# Shaping a nanobody against an EFTu/EF1A C-terminal domain

A lone phenylalanine sits among the aliphatic and charged side chains of this binding site, which is formed mostly by β-strands. The target is the translation elongation factor EFTu/EF1A C-terminal domain-containing protein of Variovorax beijingensis, possibly just one domain of it. Every structure and binding effect here is computed rather than measured.

Target: MPIAIIDFFDSNNGGRITPPYSGFRPKINVGGIHTSCFVESKEGEEVFNFGLKHKVSLRLIFPEIHTKTFVVGEDVELFEGSKLVGKGVIVDV

Starting nanobody: QVQLVESGGGLVQPGGSLRLSCAASGSFSSNGIEGWYRQAPGKQRELVAHIFGDGSTLYADSVKGRFTISRDNAKNTVYLQMNSLKPEDTAVYYCNEYQWPSGWSAGSRSRVKVSWGQGTQVTVSS

Here is the predicted structure of the unmutated complex.
């Protein structure tokens, strides 16, 4: 299961008004592949507070489609609708 | 782009200790993350430890309590103290840095940059 380090953006930075909860289900872009995933804290955080880097697991709904794009160092973008709510990097697969 | 050079690997008996060093060509980013990875023959490279800009640390479960990552920013060096070494710790150890660009925001096209060292061999064997 891929692990990433993600920053979440507040509304002043083009993102959310409130921090997302652990377990939320954004759309993810890794290597140009767009899909839905569950984003869960690896550190037991209930919410992803802004201004911190978060270690998260990326649980893909369709994992078979995306195994080749998930490599250490690859960029991760998280979306809710057209809004980019988080960015980061894959650090473990 | 920072250059990273590992040293301190070698042959050690089970139960022994080694200290790995990772020297950087320039200052580590205060907003960056440095880490150690390892790769045994025929296996995938795996994460060992991270150290964050604020000095907090994270470890793989297999090394918790035995390994300690640290950073000396004045010397531009990251260390991995490895105690109670086991044969399964045998691998090439790589250091890296994830470097966040300035102006990191939702609207920016900036990317996290990754730098890797060349690796140092650790062999744990009687």

Numbering is sequential along each chain, not an antibody scheme. Substitutions are always in the binder, and each candidate is compared with the baseline, the best design so far.

## Asparagine 31 to leucine, leucine 58 to isoleucine, valine 114 to tryptophan

Asn31 in CDR1 hydrogen-bonds to target Lys53, Leu58 in CDR2 rests against target Glu43 and Lys55, and Val114 in CDR3 grazes target Gly73. Is this candidate an upgrade?

Prediction: No, it is a large downgrade, with no reliable pose. Leucine's side chain cannot keep the hydrogen bond, one possible cause among several.

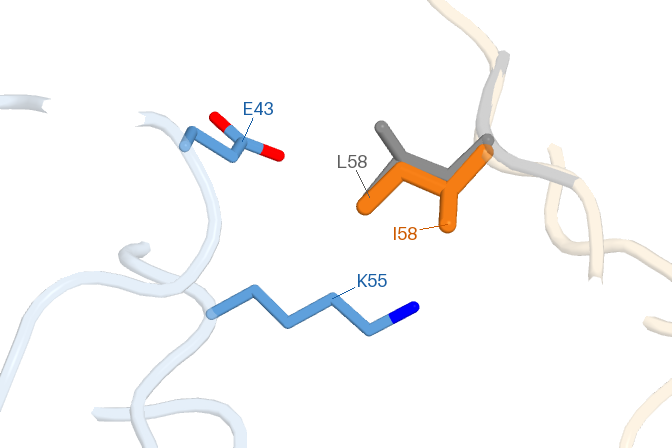
Leucine 58 to isoleucine, overlaid on the baseline pose near Glu43 and Lys55, with the old side chain gray, the new orange and target residues blue. The close-ups each come from a single predicted structure, whose polar contacts are dashed; the discussion ignores those that don't recur across predictions.

## Leucine 58 to isoleucine, alanine 106 to tryptophan

Leu58 meets target Glu43 and Lys55, while Ala106 in CDR3 nestles against target Phe9 and Leu84. Do these substitutions disrupt association?

Prediction: Yes, severely. The placement becomes uncertain. Tryptophan may overfill alanine's space, though the isoleucine could also be responsible.

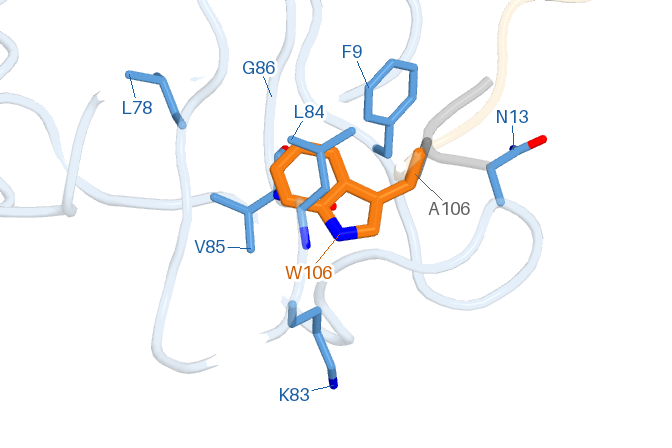
Alanine 106 to tryptophan, overlaid on the baseline pose near target Phe9, Asn13 and Leu84.

## Phenylalanine 52 to tyrosine, tyrosine 98 to leucine

Phe52 in CDR2 touches target Ile5, and Tyr98 in CDR3 covers target Val89 and Val91. Would this candidate lose grip?

Prediction: No, its grip stays about the same, and the baseline stands. Tyr52 adds contact with target Lys55, while Leu98 only brushes Val91. Gain and loss may cancel.

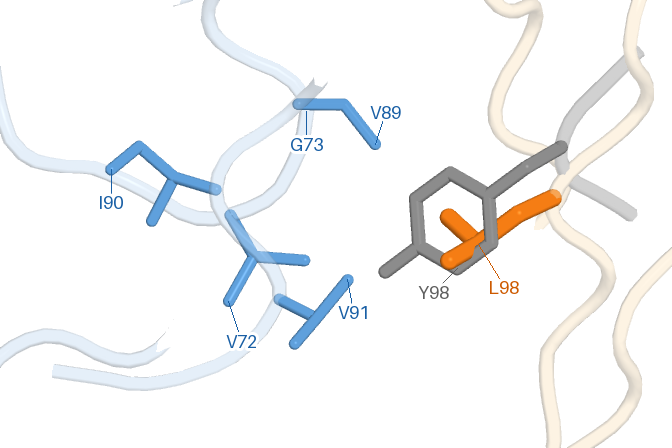
Tyrosine 98 to leucine, near target Val89 and Val91.

## Tryptophan 104 to tyrosine, serine 110 to glycine

In CDR3, Trp104 hydrogen-bonds to target Asp7 and lies against Phe9, Lys87 and Gly88. Ser110 skims target Lys87. Does this pair improve on the baseline?

Prediction: No, it is far worse, and no dependable pose emerges. A smaller ring may cover less surface, and glycine may slacken the loop.

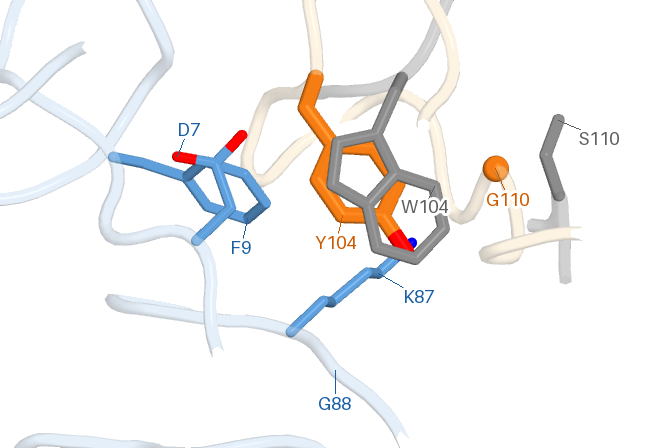
Tryptophan 104 to tyrosine and serine 110 to glycine, with target Asp7, Phe9, Lys87 and Gly88.

## Leucine 58 to glycine, tyrosine 98 to arginine

Leu58 contacts target Glu43 and Lys55, and Tyr98 contacts target Val89 and Val91. Is association disrupted?

Prediction: Yes, badly, leaving the pose unresolved. Glycine offers no side chain for packing, and arginine's charge probably suits the valines poorly.

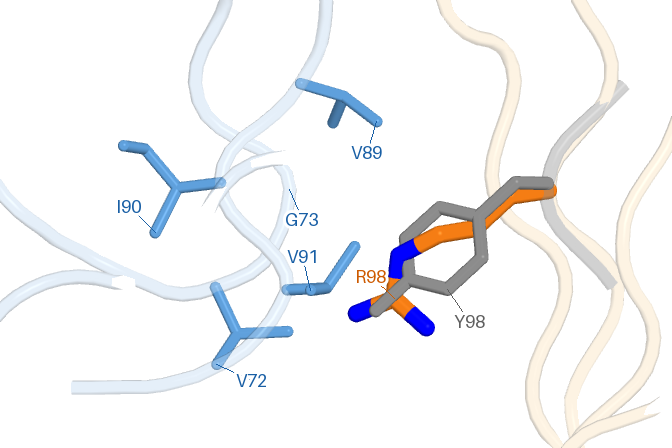
Tyrosine 98 to arginine, overlaid on the baseline pose near target Val89 and Val91.

## Leucine 58 to tyrosine, tyrosine 98 to glycine

Again, Leu58 starts beside target Glu43 and Lys55, and Tyr98 over the target valines. Would the grip loosen?

Prediction: Yes, greatly, with no convincing pose. Uncovering the valines is a plausible cost, but the substitutions are not tested separately.

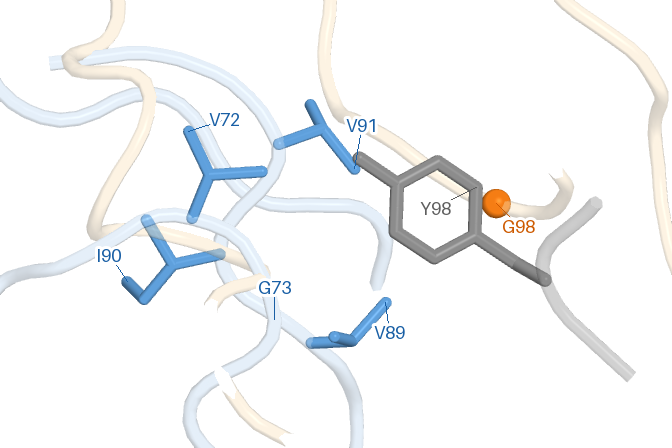
Tyrosine 98 to glycine, overlaid on the baseline pose near target Val89 and Val91.

## Serine 105 to threonine, valine 112 to threonine

In CDR3, the Ser105 backbone hydrogen-bonds to target Lys87, and Val112 leans on target Val89. Is this an upgrade?

Prediction: No, it is a steep downgrade, with uncertain docking. Branching at 105 might strain the loop, while threonine 112 brings a hydroxyl to a nonpolar contact.

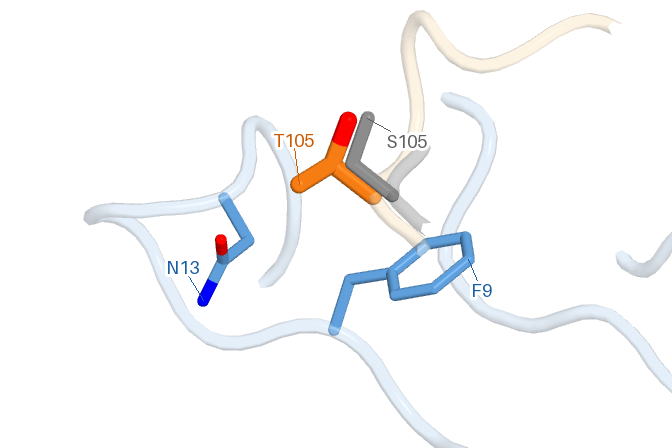
Serine 105 to threonine, near target Phe9 and Asn13.

## Tryptophan 100 to phenylalanine, serine 105 to threonine, valine 112 to leucine

Trp100 in CDR3 touches target Ile5, Lys53 and Val89 and hydrogen-bonds to Asp7. Ser105 and Val112 meet target Lys87 and Val89, respectively. Does this set disrupt association?

Prediction: Yes, strongly, and no pose is trustworthy. Threonine 105 recurs from the previous candidate, making it a suspect, although position 112 also changes both times.

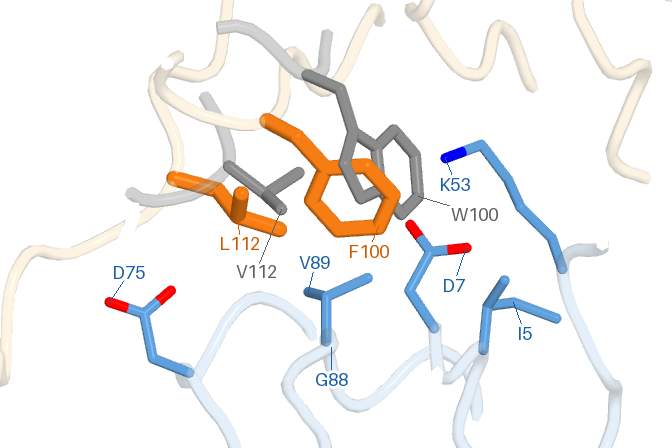
Tryptophan 100 to phenylalanine and valine 112 to leucine, with target Ile5, Asp7, Lys53 and Val89.

## Leucine 58 to isoleucine, tyrosine 98 to glutamine, serine 105 to isoleucine

Leu58 adjoins target Glu43 and Lys55, Tyr98 the target valines, and Ser105 target Lys87. Would this candidate lose grip?

Prediction: Yes, by a wide margin, without a settled pose. Polar glutamine over valines, or branching near the backbone at 58 or 105, could be responsible.

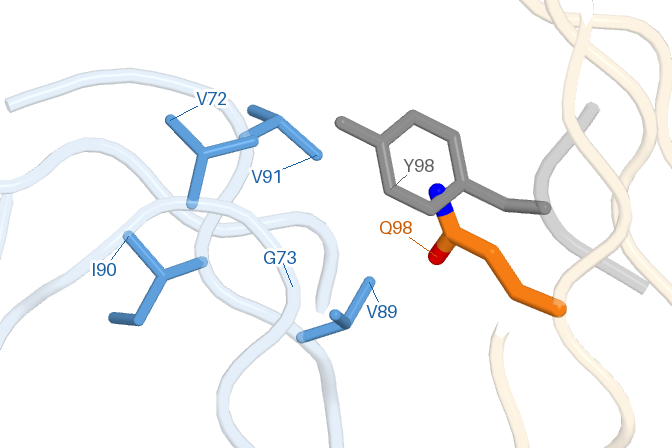
Tyrosine 98 to glutamine, near target Val72, Val89 and Val91.

## Tryptophan 100 to phenylalanine, lysine 113 to arginine

Trp100 spans target Ile5, Asp7, Lys53 and Val89. Lys113 in CDR3 has no lasting target contact. Is this pair an upgrade?

Prediction: Yes, and it becomes the baseline. Phe100 keeps Ile5 and Lys53 but gives up Val89 and the Asp7 hydrogen bond, while Arg113 stays clear of the target. Binder Ser105 gains target Asn13, yet it and Ser108 each lose a hydrogen bond to target Lys87. These contacts do not explain the gain.

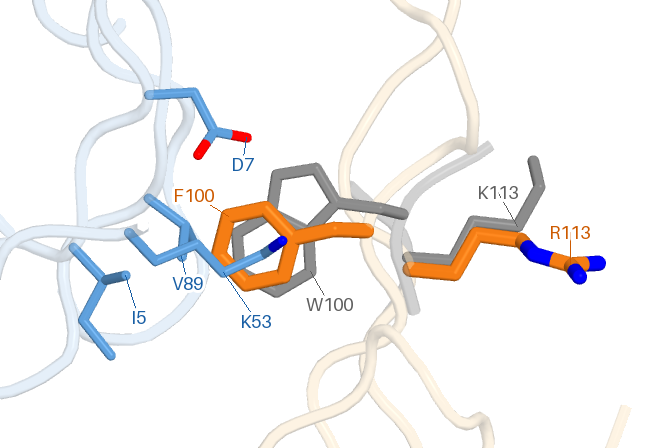
Tryptophan 100 to phenylalanine and lysine 113 to arginine, with target Ile5, Asp7, Lys53 and Val89.

## Tryptophan 104 to tyrosine, arginine 111 to lysine

Trp104 now lies against target Asp7, Phe9 and Lys87, and Arg111 in CDR3 forms a salt bridge with target Asp75. Is association disrupted?

Prediction: Yes, heavily. Tyr104 hydrogen-bonds to the target Gly88 backbone but leaves Phe9, and Lys111 touches Asp75 without the bridge. Binder Phe100, Ser105 and Ala106 lose target Ile5, Asn13 and Leu84, respectively, suggesting that much of CDR3 shifts.

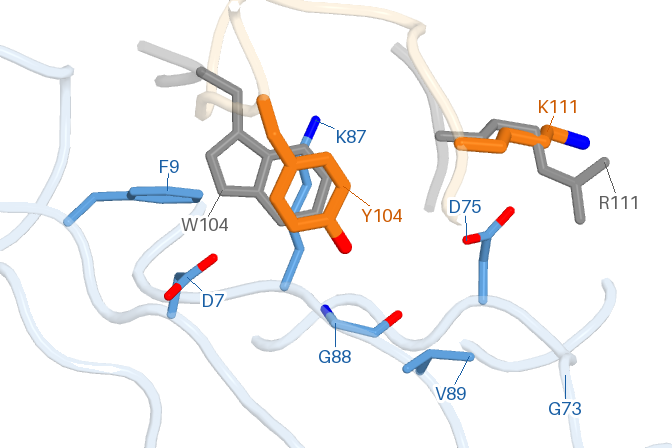
Tryptophan 104 to tyrosine and arginine 111 to lysine, with target Phe9, Asp75 and Gly88.

## Phenylalanine 52 to tyrosine, leucine 58 to tyrosine, tryptophan 104 to tyrosine

Phe52 touches target Ile5, Leu58 target Lys55, and Trp104 the target's Phe9 patch. Would the grip weaken?

Prediction: Yes, drastically, with no credible pose. Every candidate carrying tyrosine 104 fares very poorly, hinting that this patch needs the larger indole ring.

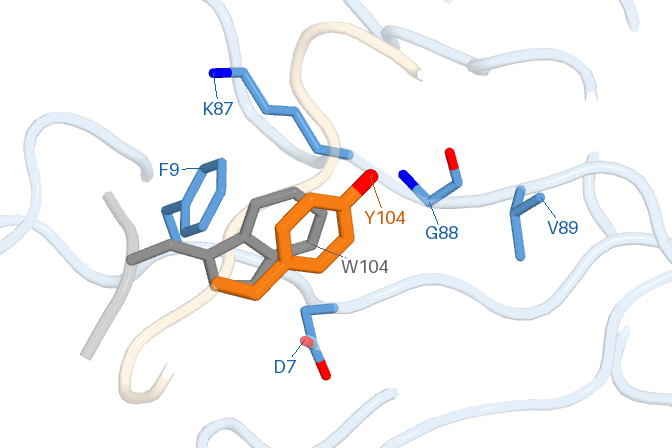
Tryptophan 104 to tyrosine, overlaid on the baseline pose near target Asp7, Phe9 and Lys87.

## Isoleucine 33 to valine, leucine 58 to tyrosine

Ile33 in CDR1 rests on target Ile5, and Leu58 on target Lys55. Does this candidate beat the baseline?

Prediction: Yes, and both substitutions carry forward. Each keeps its partner, while binder Phe52 gains target Lys53 and binder Val112 gains target Gly88. The shorter valine may let the surfaces settle closer, and the tyrosine ring can lie along lysine's hydrocarbon stem. Tyrosine 58 alone thus seems an unlikely cause of the earlier losses.

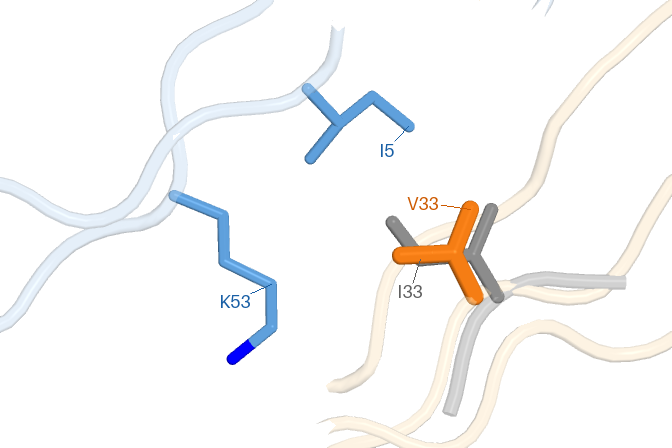
Isoleucine 33 to valine, near target Ile5 and Lys53.

## Phenylalanine 52 to tyrosine, tyrosine 98 to phenylalanine, arginine 111 to lysine

Phe52 contacts target Ile5, Lys53 and Lys55. Tyr98 covers target Val89 and Val91, and Arg111 pairs with target Asp75. Do these substitutions disrupt association?

Prediction: No, they promote it, giving a new baseline. Tyr52 hydrogen-bonds to Lys55, Phe98 adds target Val72, and Lys111 keeps the salt bridge, though binder Val112 loses target Gly88. A hydroxyl plausibly suits the lysines and a bare ring the valines, but the credit cannot be divided.

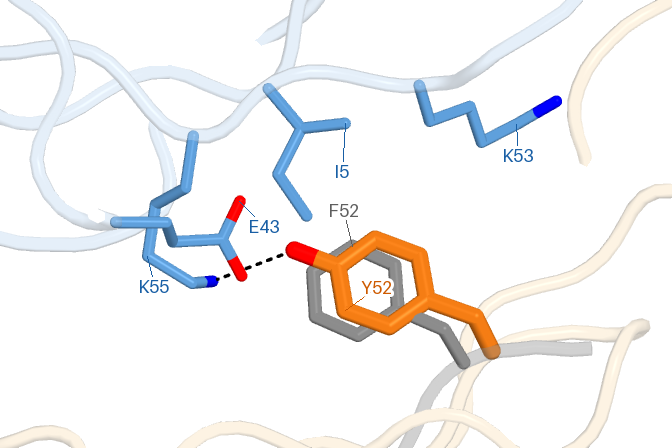
Phenylalanine 52 to tyrosine, with target Ile5, Lys53 and Lys55.

## Glycine 53 to serine, serine 102 to alanine

Neither Gly53 in CDR2 nor Ser102 in CDR3 steadily touches the target. Would this candidate lose grip?

Prediction: No, its grip is essentially unchanged, and the baseline stays. The replacements also remain off the interface, which probably explains the tolerance.

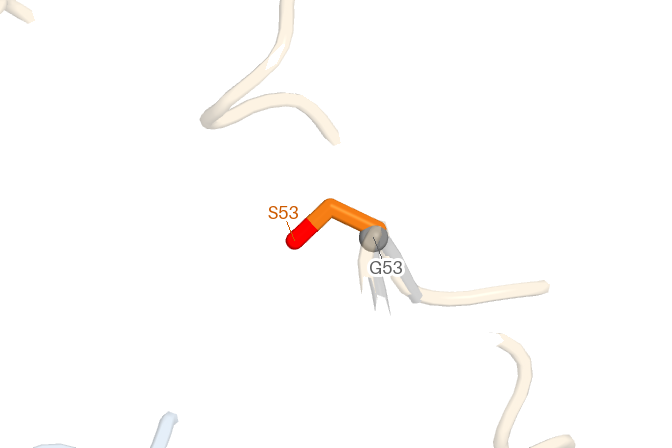
Glycine 53 to serine, with no target residue near enough to draw.

## Tyrosine 52 to glycine, tyrosine 58 to histidine

Tyr52 rests on target Ile5 and Lys53 and hydrogen-bonds to Lys55, which Tyr58 also touches. Is this an upgrade?

Prediction: No, it is a downgrade. His58 keeps Lys55, but Gly52 makes no stable contact, and binder Val33 loses target Lys53. The missing ring at 52 is the likelier cause.

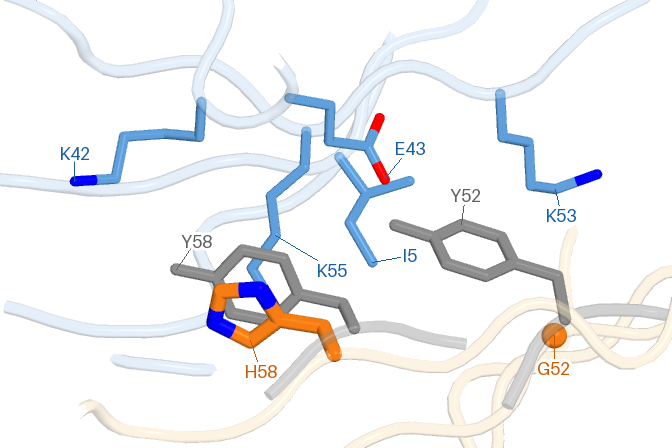
Tyrosine 52 to glycine and tyrosine 58 to histidine, with target Ile5, Lys53 and Lys55.

## Alanine 106 to leucine, serine 110 to glycine

Ala106 fits against target Phe9, Gly14 and Leu84 and shares a backbone hydrogen bond with Asn13. The Ser110 backbone bonds to target Lys87. Is association disrupted?

Prediction: Yes, it is weakened. Leu106 merely grazes Asn13, and Gly110 only skims target Asp75 and Lys87. Binder Trp104 regains its hydrogen bond to target Asp7, but binder Val33 and Ser105 lose target Lys53 and Asn13. Extra bulk at 106 may push the loop away.

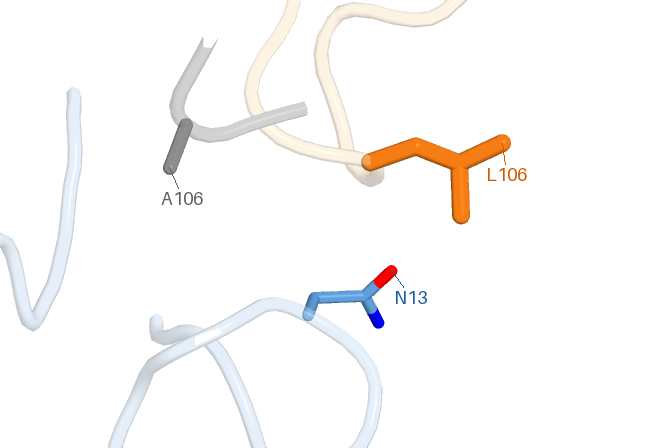
Alanine 106 to leucine near target Asn13, with the old binder overlaid on the new pose.

## Asparagine 31 to aspartate, phenylalanine 98 to aspartate, phenylalanine 100 to tyrosine

Asn31 hydrogen-bonds to target Lys53. Phe98 covers target Val72, Val89 and Val91, and Phe100 meets target Ile5 and Lys53. Would the grip loosen?

Prediction: Yes, sharply, and no reliable pose remains. Burying a charge among valines is the likeliest cost, though it is not isolated.

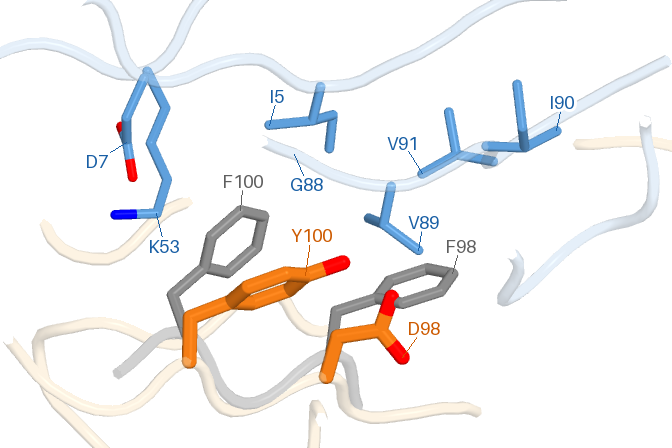
Phenylalanine 100 to tyrosine and phenylalanine 98 to aspartate, overlaid on the baseline pose near target Ile5, Lys53, Val89 and Val91.

## What this target wants from a binder

The best design carries Val33, Tyr52, Tyr58, Phe98, Phe100, Lys111 and Arg113. It is predicted to bind far better than the start, with a confidently modelled interface.

Final nanobody: QVQLVESGGGLVQPGGSLRLSCAASGSFSSNGVEGWYRQAPGKQRELVAHIYGDGSTYYADSVKGRFTISRDNAKNTVYLQMNSLKPEDTAVYYCNEFQFPSGWSAGSRSKVRVSWGQGTQVTVSS

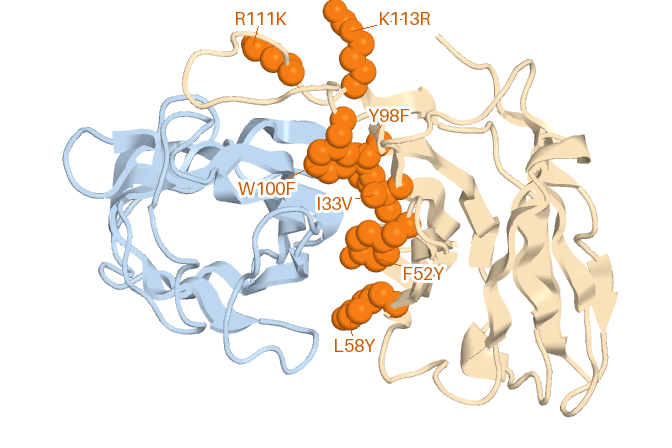
The final complex, with the target pale blue, the binder pale orange and substituted side chains as orange spheres.

The predictions favor nonpolar cover for the target's hydrophobic strands: binder Phe98 over Val72, Val89 and Val91, binder Val112 on Val89, and binder Val33 and Phe100 on Ile5. Target Lys53 and Lys55 suit rings and hydrogen-bonding groups, supplied by binder Asn31, His50, Tyr52 and Tyr58. Framework Tyr37, Leu47 and Trp116, never varied, hold the target edge at Val72, Val91 and Asp92.

Around target Phe9, the predictions favor a large tryptophan at binder position 104, serine at 105 and a small alanine at 106. The binder backbone at 108 and 110 bonds to target Lys87, and a positive charge at 111 pairs with target Asp75.

They disfavor glycine or strongly polar side chains at 98, glycine at 52 or 110, isoleucine at 58, tyrosine at 104, branching at 105 and bulk at 106. Because every candidate combines substitutions, each of these preferences remains an inference.